The target is a Knr4/Smi1-like domain-containing protein from bacteria, with this sequence: MSVNIEKIIQLQKRLNVIFPQLYFDFLCEIEDGDVFEVEGSGICIYSCSDLEERNQTYQINEFEPNYFLIGQDGDLGYFVKTDSPDDNSIFSNDLGALGSLEMKKEANDIFDFAKGILLIDR
The binder is a small helical protein, and the first reference is this design: SRELRRIRRKYRRYARQLEERFYEKLREAAEAGEATEAVVEAIARKFLKQLRQEEEYFLSQVEEALQ

Structure prediction before any mutation:
Amino acid sequence: MSVNIEKIIQLQKRLNVIFPQLYFDFLCEIEDGDVFEVEGSGICIYSCSDLEERNQTYQINEFEPNYFLIGQDGDLGYFVKTDSPDDNSIFSNDLGALGSLEMKKEANDIFDFAKGILLIDR
Amino acid sequence: SRELRRIRRKYRRYARQLEERFYEKLREAAEAGEATEAVVEAIARKFLKQLRQEEEYFLSQVEEALQ
């Protein structure tokens, strides 16, 4: 079942973040309570229920305060910006080197990212 | 309990991915002819640090669930 939109709104208020609109929309469409696994890759995209603890586990607020962790593939993390709500871009960075390396842009938005990951020729 | 099983399943998933990446990085270094002792140690230290972060999360979740 998709997550209640009010849950996402309350999460944003509690964490004092504004998600890019397309990422907000994606959270509304996936099943809450486990990860969204992209077939053919190791990438796990978190559901709403896991977002707070995943960001706490890797101390994102401390090392990358303008970004929010939305998924991972082992030691590679995937992020959205929280200081530019009009920017739907998806970024990646090494979770073991946060604060030391620049973010790499991976996609224009989460839907492109998730669709490209589901494609075999990607 | 159902909650404890869910916590364990998530931890196992993340830990397994970290281990797979660790072996992948070692393999890549060997294939590139760059698997010096210093490089292997750096790869191992990064893996163990990240695994410890996941373990600390797992233990904190187990403690919370038992309260």
Every structure and every outcome below was computed by a structure prediction model; none was measured in an assay.

The first candidate carried Y14E + E54L. In the reference, the binder's Tyr14, on its first helix, packed against the target's Tyr46, Arg54 and Gln72. Glu54, on the second helix, formed a salt bridge with the target's Arg54, and it also hydrogen-bonded to and packed against the target's Tyr58. The pair was expected to hurt binding badly, so the reference stayed as it was. The model could not place either new side chain with confidence. One likely reason is that the pair gave up both an aromatic ring and a negative charge facing Arg54, but the two losses cannot be separated here.

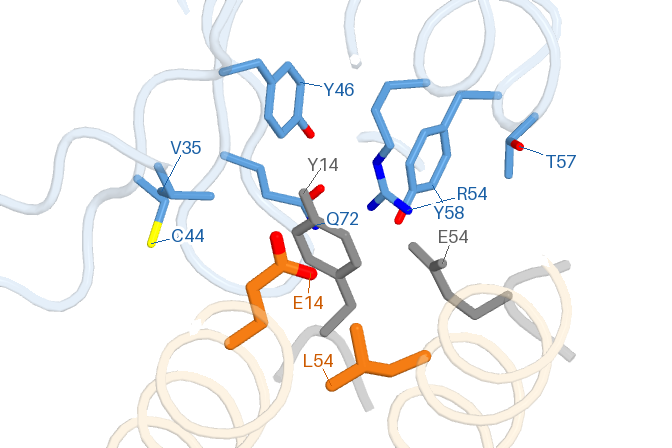
Y14E + E54L near the target's Tyr46, Arg54, Tyr58 and Gln72, with the old side chains in gray, the new ones in orange and the target's residues in blue. Throughout, dashed lines are the polar contacts of just the one model drawn; some don't hold up in repeat predictions, and the text doesn't count them.

The next candidate changed position 54 alone, with E54Q. Glutamine is close to glutamate in size and still polar, but it carries no charge, so this mutation tested the salt bridge to the target's Arg54 fairly directly. The candidate was predicted to bind more weakly than the reference, and it was set aside. No reliable placement emerged for Gln54. The simplest inference is that the negative charge itself mattered opposite Arg54.

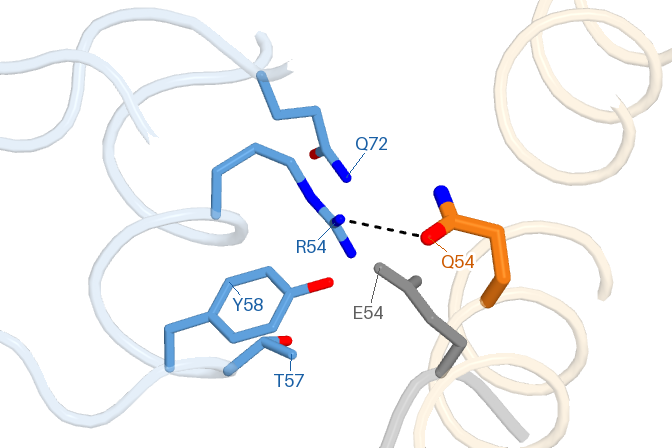
E54Q beside the target's Arg54, Thr57, Tyr58 and Gln72.

K10L + E37P came next. Lys10, on the first helix, packed against the target's Asp50 and formed a salt bridge with it. The binder's Glu37, on the second helix, had no lasting contact with the target. This candidate was predicted to bind much more tightly, and both mutations were carried into a new reference. The contacts do not explain the gain: Leu10 made only loose contact with the target's Asp34, Val35 and Asp50, and Pro37 touched nothing steadily. Since the two changes arrived together, neither can be given the credit.

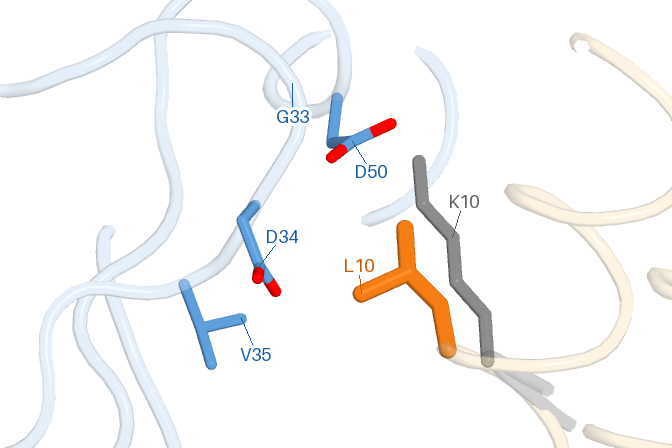
K10L near the target's Gly33, Asp34, Val35 and Asp50.

R9Y followed. In the new reference, the side chain of Arg9, on the first helix, hydrogen-bonded to the backbone of the target's Gly33 and formed a salt bridge with Asp34. Replacing it with tyrosine was expected to hurt, and the reference was kept. Tyr9 still managed a hydrogen bond to Asp34, but the contact with Gly33 was gone. Tyrosine has no positive charge to pair with an aspartate, which probably accounts for the loss.

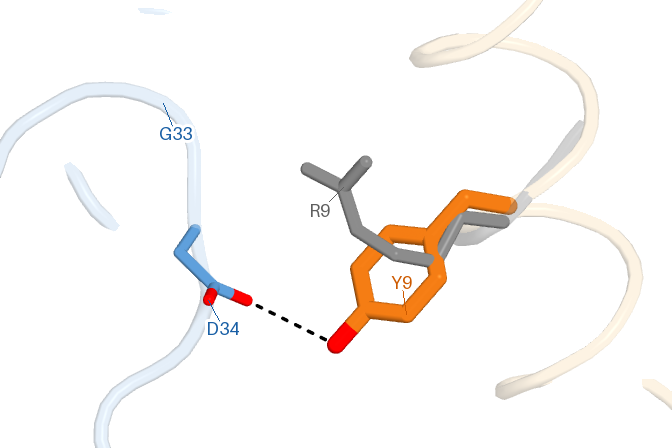
R9Y at the target's Gly33 and Asp34.

The mutation E20R reversed a charge on the first helix, where Glu20 had made no steady contact with the target. This candidate was predicted to bind more tightly, so Arg20 joined the reference. The new side chain formed a salt bridge with the target's Asp73. Nearby, the binder's Gln17 gained a hydrogen bond to the backbone of Gln72, and its Arg21 now packed against Leu76. A positive charge placed next to an aspartate is the likely source of the benefit.

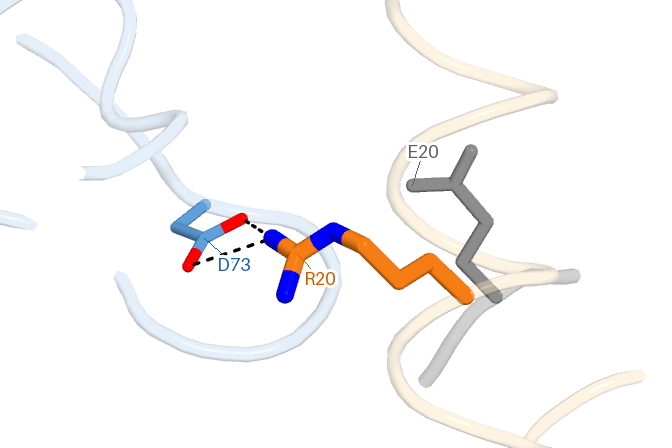
E20R beside the target's Asp73.

The next candidate combined R13G + Q53I. Arg13, on the first helix, formed salt bridges with the target's Asp34 and Glu37 and packed against Val35 and Cys44. Gln53, on the second helix, packed against the target's Tyr58. Together the mutations were expected to help, and both were kept. Gly13, having no side chain, lost all steady contact, while Ile53 still packed against Tyr58. Elsewhere, the binder's Gln17 began to pack against the target's Gln72 as Tyr14 stopped doing so. Ile53 offers Tyr58 a more greasy surface than glutamine did, which may have helped, but the contacts do not show why losing Arg13 was tolerated, and the pair does not reveal which change mattered.

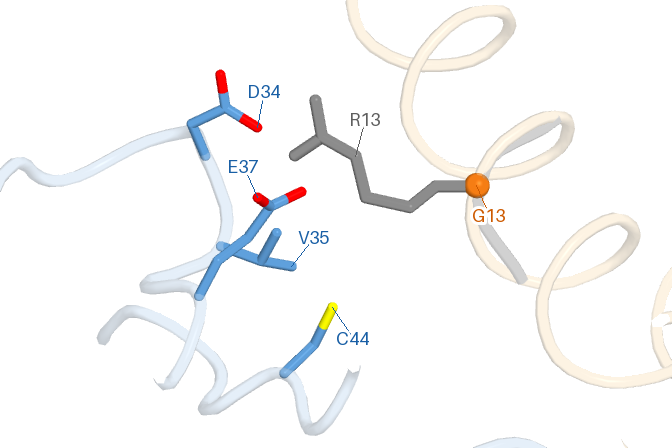
R13G near the target's Asp34, Val35, Glu37 and Cys44.

K46S + E54R was tried on that updated reference. Lys46, on the second helix, packed against the target's Asp75 and formed salt bridges with both Asp75 and Asp94. Glu54 still paired with Arg54 and hydrogen-bonded to Tyr58. The candidate was predicted to bind far more weakly and was dropped. Neither replacement settled into a trustworthy position. Serine cannot supply the positive charge that lysine gave the two aspartates, and arginine at position 54 would put like charges face to face; either could be to blame.

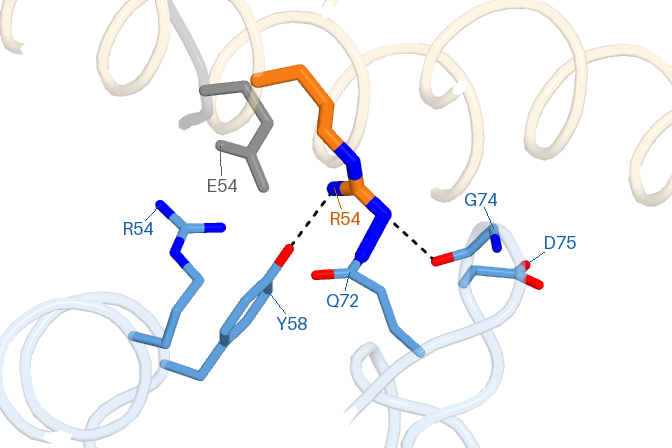
E54R near the target's Arg54, Tyr58, Gln72, Gly74 and Asp75.

With Q50F, a polar residue on the second helix became a large aromatic one. Gln50 had hydrogen-bonded to the target's Tyr58 and to the backbone of Gly74, and it had packed against Tyr58 and Asp75. The prediction hardly moved, and the reference was left alone. Phe50 gave up the hydrogen bonds but packed against Tyr58, Asp75, Leu95 and Gly96. Around it, the binder's Leu18 gained packing on Asp75 while Arg21 lost its own. Wider nonpolar contact may have made up for the missing hydrogen bonds.

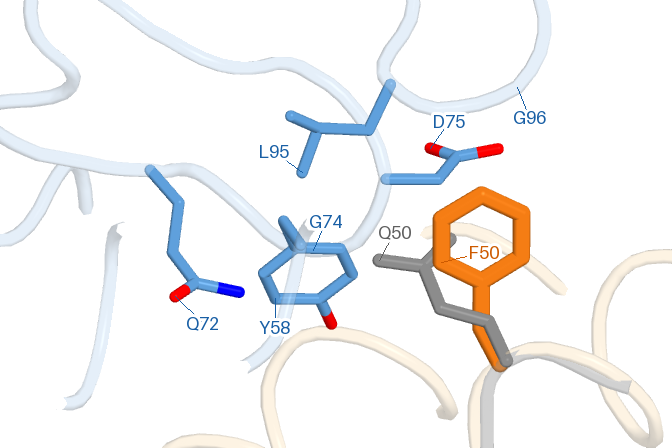
Q50F near the target's Tyr58, Gly74, Asp75, Leu95 and Gly96.

Y14N + K46W returned to two earlier positions. Tyr14 was packing against the target's Tyr46 and Arg54, and Lys46 was still bridging Asp75 and Asp94. This candidate was expected to hurt binding severely, and neither mutation was adopted. The model was unsure where both new residues belonged. Asparagine lacks an aromatic ring and tryptophan lacks a positive charge, so each change removed something its site had been using, though their shares of the loss remain unknown.

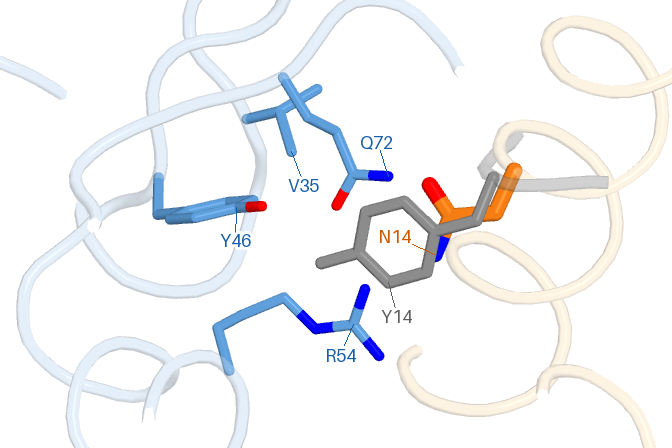
Y14N laid onto the earlier design's pose, near the target's Val35, Tyr46, Arg54 and Gln72.

A15V enlarged a small residue on the first helix that had no steady contact with the target. It was predicted to bind about as well as the reference, which therefore did not change. Val15 touched nothing on the target either, in keeping with a position that lies outside the interface.

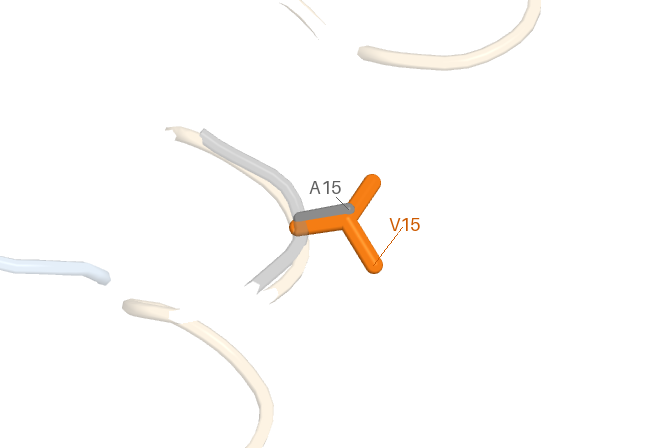
A15V on the binder's first helix, with no target residue close enough to be drawn.

Y14I tested position 14 by itself, exchanging the aromatic ring that lay against the target's Tyr46 and Arg54 for a smaller, purely aliphatic side chain. The candidate was predicted to bind more weakly, and Tyr14 stayed. Ile14 packed only against Gln72. The binder's Leu10 moved into firmer contact with Val35, Tyr46 and Asp50, but Arg6 lost its hydrogen bond to the backbone of Gly33, Gln17 its packing on Gln72, and Gln50 its packing on Tyr58. Greasiness alone apparently did not replace the aromatic ring.

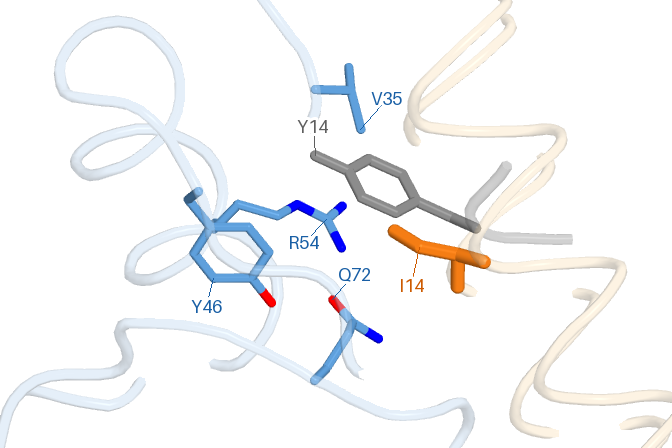
Y14I near the target's Val35, Tyr46, Arg54 and Gln72.

R9I + I53S altered both helices. Arg9 was forming its salt bridge with the target's Asp34, and Ile53 was packing against Tyr58. The pair was expected to do great harm, and the reference stood. No dependable pose was found for either residue. Isoleucine cannot pair with Asp34, and serine offers Tyr58 little nonpolar surface; the result does not say which loss weighed more.

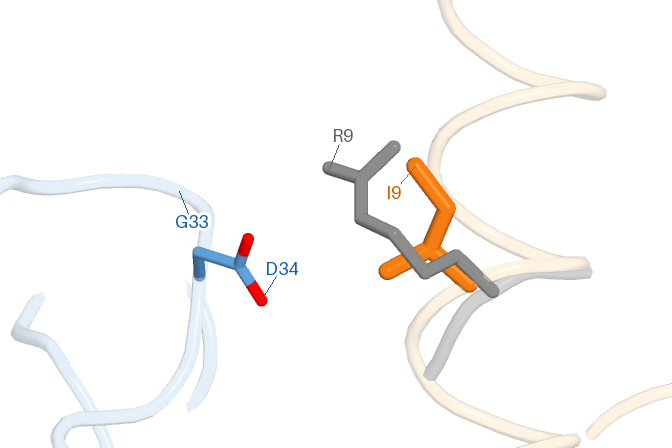
R9I laid onto the earlier design's pose, at the target's Gly33 and Asp34.

Q50H + I53F changed two neighbors on the second helix. Gln50 held its hydrogen bonds to the target's Tyr58 and the Gly74 backbone, while Ile53 packed against Tyr58. The candidate was predicted to bind much more weakly and was not kept. His50 packed against Asp75 and Leu95 but no longer reached Tyr58, whereas Phe53 still did. The binder's Tyr14 and Leu18 even gained packing, on Gln72 and Asp75 respectively, and Gln17 lost its packing on Gln72. Losing the hydrogen bonds of Gln50 is not a sufficient explanation, since Q50F lost them too at no predicted cost. The contacts leave the size of this drop unexplained.

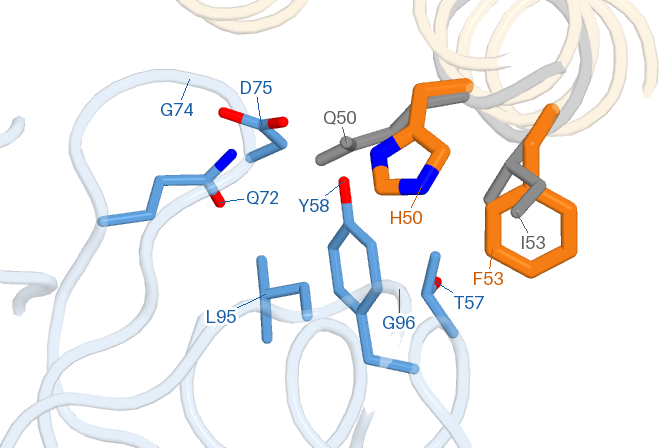
Q50H + I53F near the target's Tyr58, Gly74, Asp75 and Leu95.

Q17E added a negative charge to the first helix. The side chain of Gln17 hydrogen-bonded to the backbone of the target's Gly42, Gln72 and Gly74, and it packed against Gln72 and Asp73. The mutation was expected to hurt a great deal, so Gln17 remained. Glu17 sat close to Asp73, a residue of the same charge, and repulsion between them is the probable cause. The binder's Arg21 also lost its packing on Leu76, and Gln50 its hydrogen bond to the Gly74 backbone.

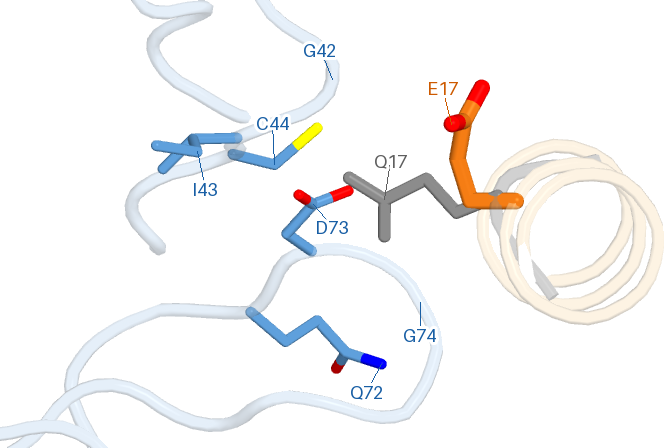
Q17E near the target's Gly42, Gln72, Asp73 and Gly74.

I53A trimmed the side chain that packed against the target's Tyr58 and changed nothing else. It was predicted to bind far more weakly, and Ile53 was retained. Ala53 had no well-defined placement. Alanine is nonpolar too, but much smaller, so it probably covered too little of Tyr58.

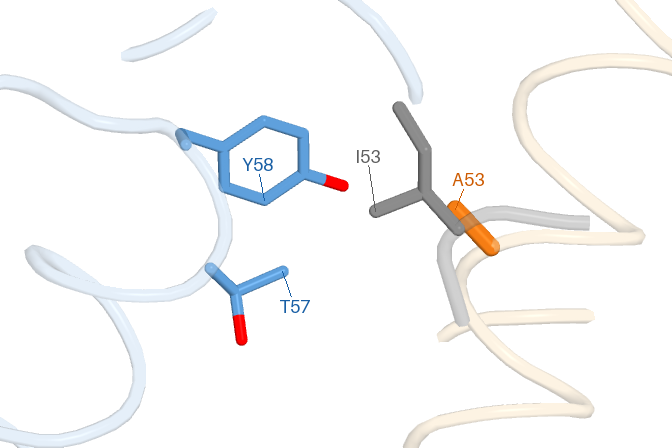
I53A beside the target's Thr57 and Tyr58.

Y57S replaced an aromatic residue on the second helix with a small polar one. The binder's Tyr57 had packed against the target's Glu53. This candidate was predicted to bind more tightly, and Ser57 entered the reference. It hydrogen-bonded to the target's Glu53 and Thr57 and packed against Thr57. The binder's Gln61 gained a hydrogen bond to Glu53, and Tyr14 packed against Gln72 again. A small hydroxyl-bearing side chain seems better matched than a bulky ring to these polar neighbors.

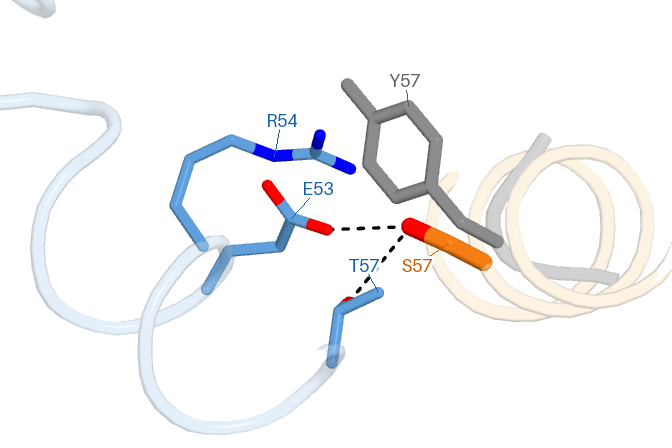
Y57S near the target's Glu53, Arg54 and Thr57.

That candidate was the best of the run. It carries K10L, E37P, E20R, R13G, Q53I and Y57S, and it is predicted to bind much more tightly than the starting design, through an interface the model places with confidence. Its sequence is: SRELRRIRRLYRGYARQLERRFYEKLREAAEAGEATPAVVEAIARKFLKQLRIEEESFLSQVEEALQ

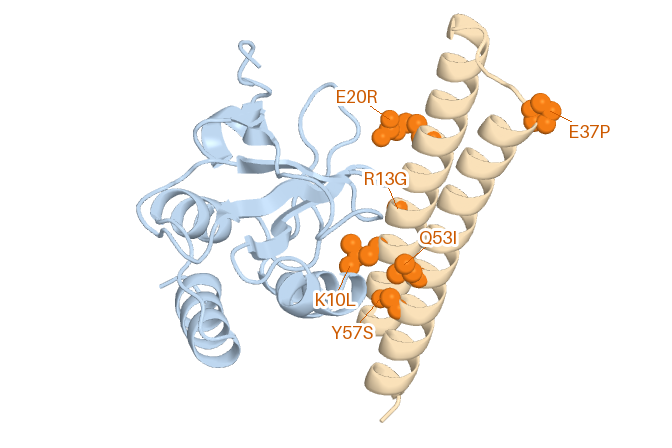
The whole final complex, with the target in pale blue, the binder in pale orange and the side chains that differ from the start as orange spheres.

The predictions favor a binder that answers this target's many acidic residues with positive charge. On the first helix, Arg9 faces Asp34 and Arg20 faces Asp73; on the second, Lys46 faces Asp75 and Asp94. Replacing Arg9 with tyrosine was predicted to weaken binding, and adding Arg20 to strengthen it. The case for Lys46 is less certain, because it was only ever changed along with another residue. Arg6 and Lys25 also form salt bridges with aspartates in the final model, but they were never tested. Positive charge is not needed everywhere, since the versions with Leu10 and Gly13 did well, each alongside a second mutation.

The opposite charge is favored at position 54, where glutamate meets the target's Arg54 and even neutral glutamine was predicted to be worse. Position 14 calls for an aromatic side chain against Tyr46 and Arg54, and isoleucine was a poor substitute. Position 53 favors a nonpolar side chain larger than alanine against Tyr58; phenylalanine there remains unresolved, having been tried only with Q50H. Position 17 wants a neutral, hydrogen-bonding glutamine, and position 57 a small polar residue such as serine. Position 50 accepted either glutamine or phenylalanine.

What the predictions advise against is negative charge near Asp73, loss of the charges that face Asp34 and Arg54, and shrinking the side chain that covers Tyr58.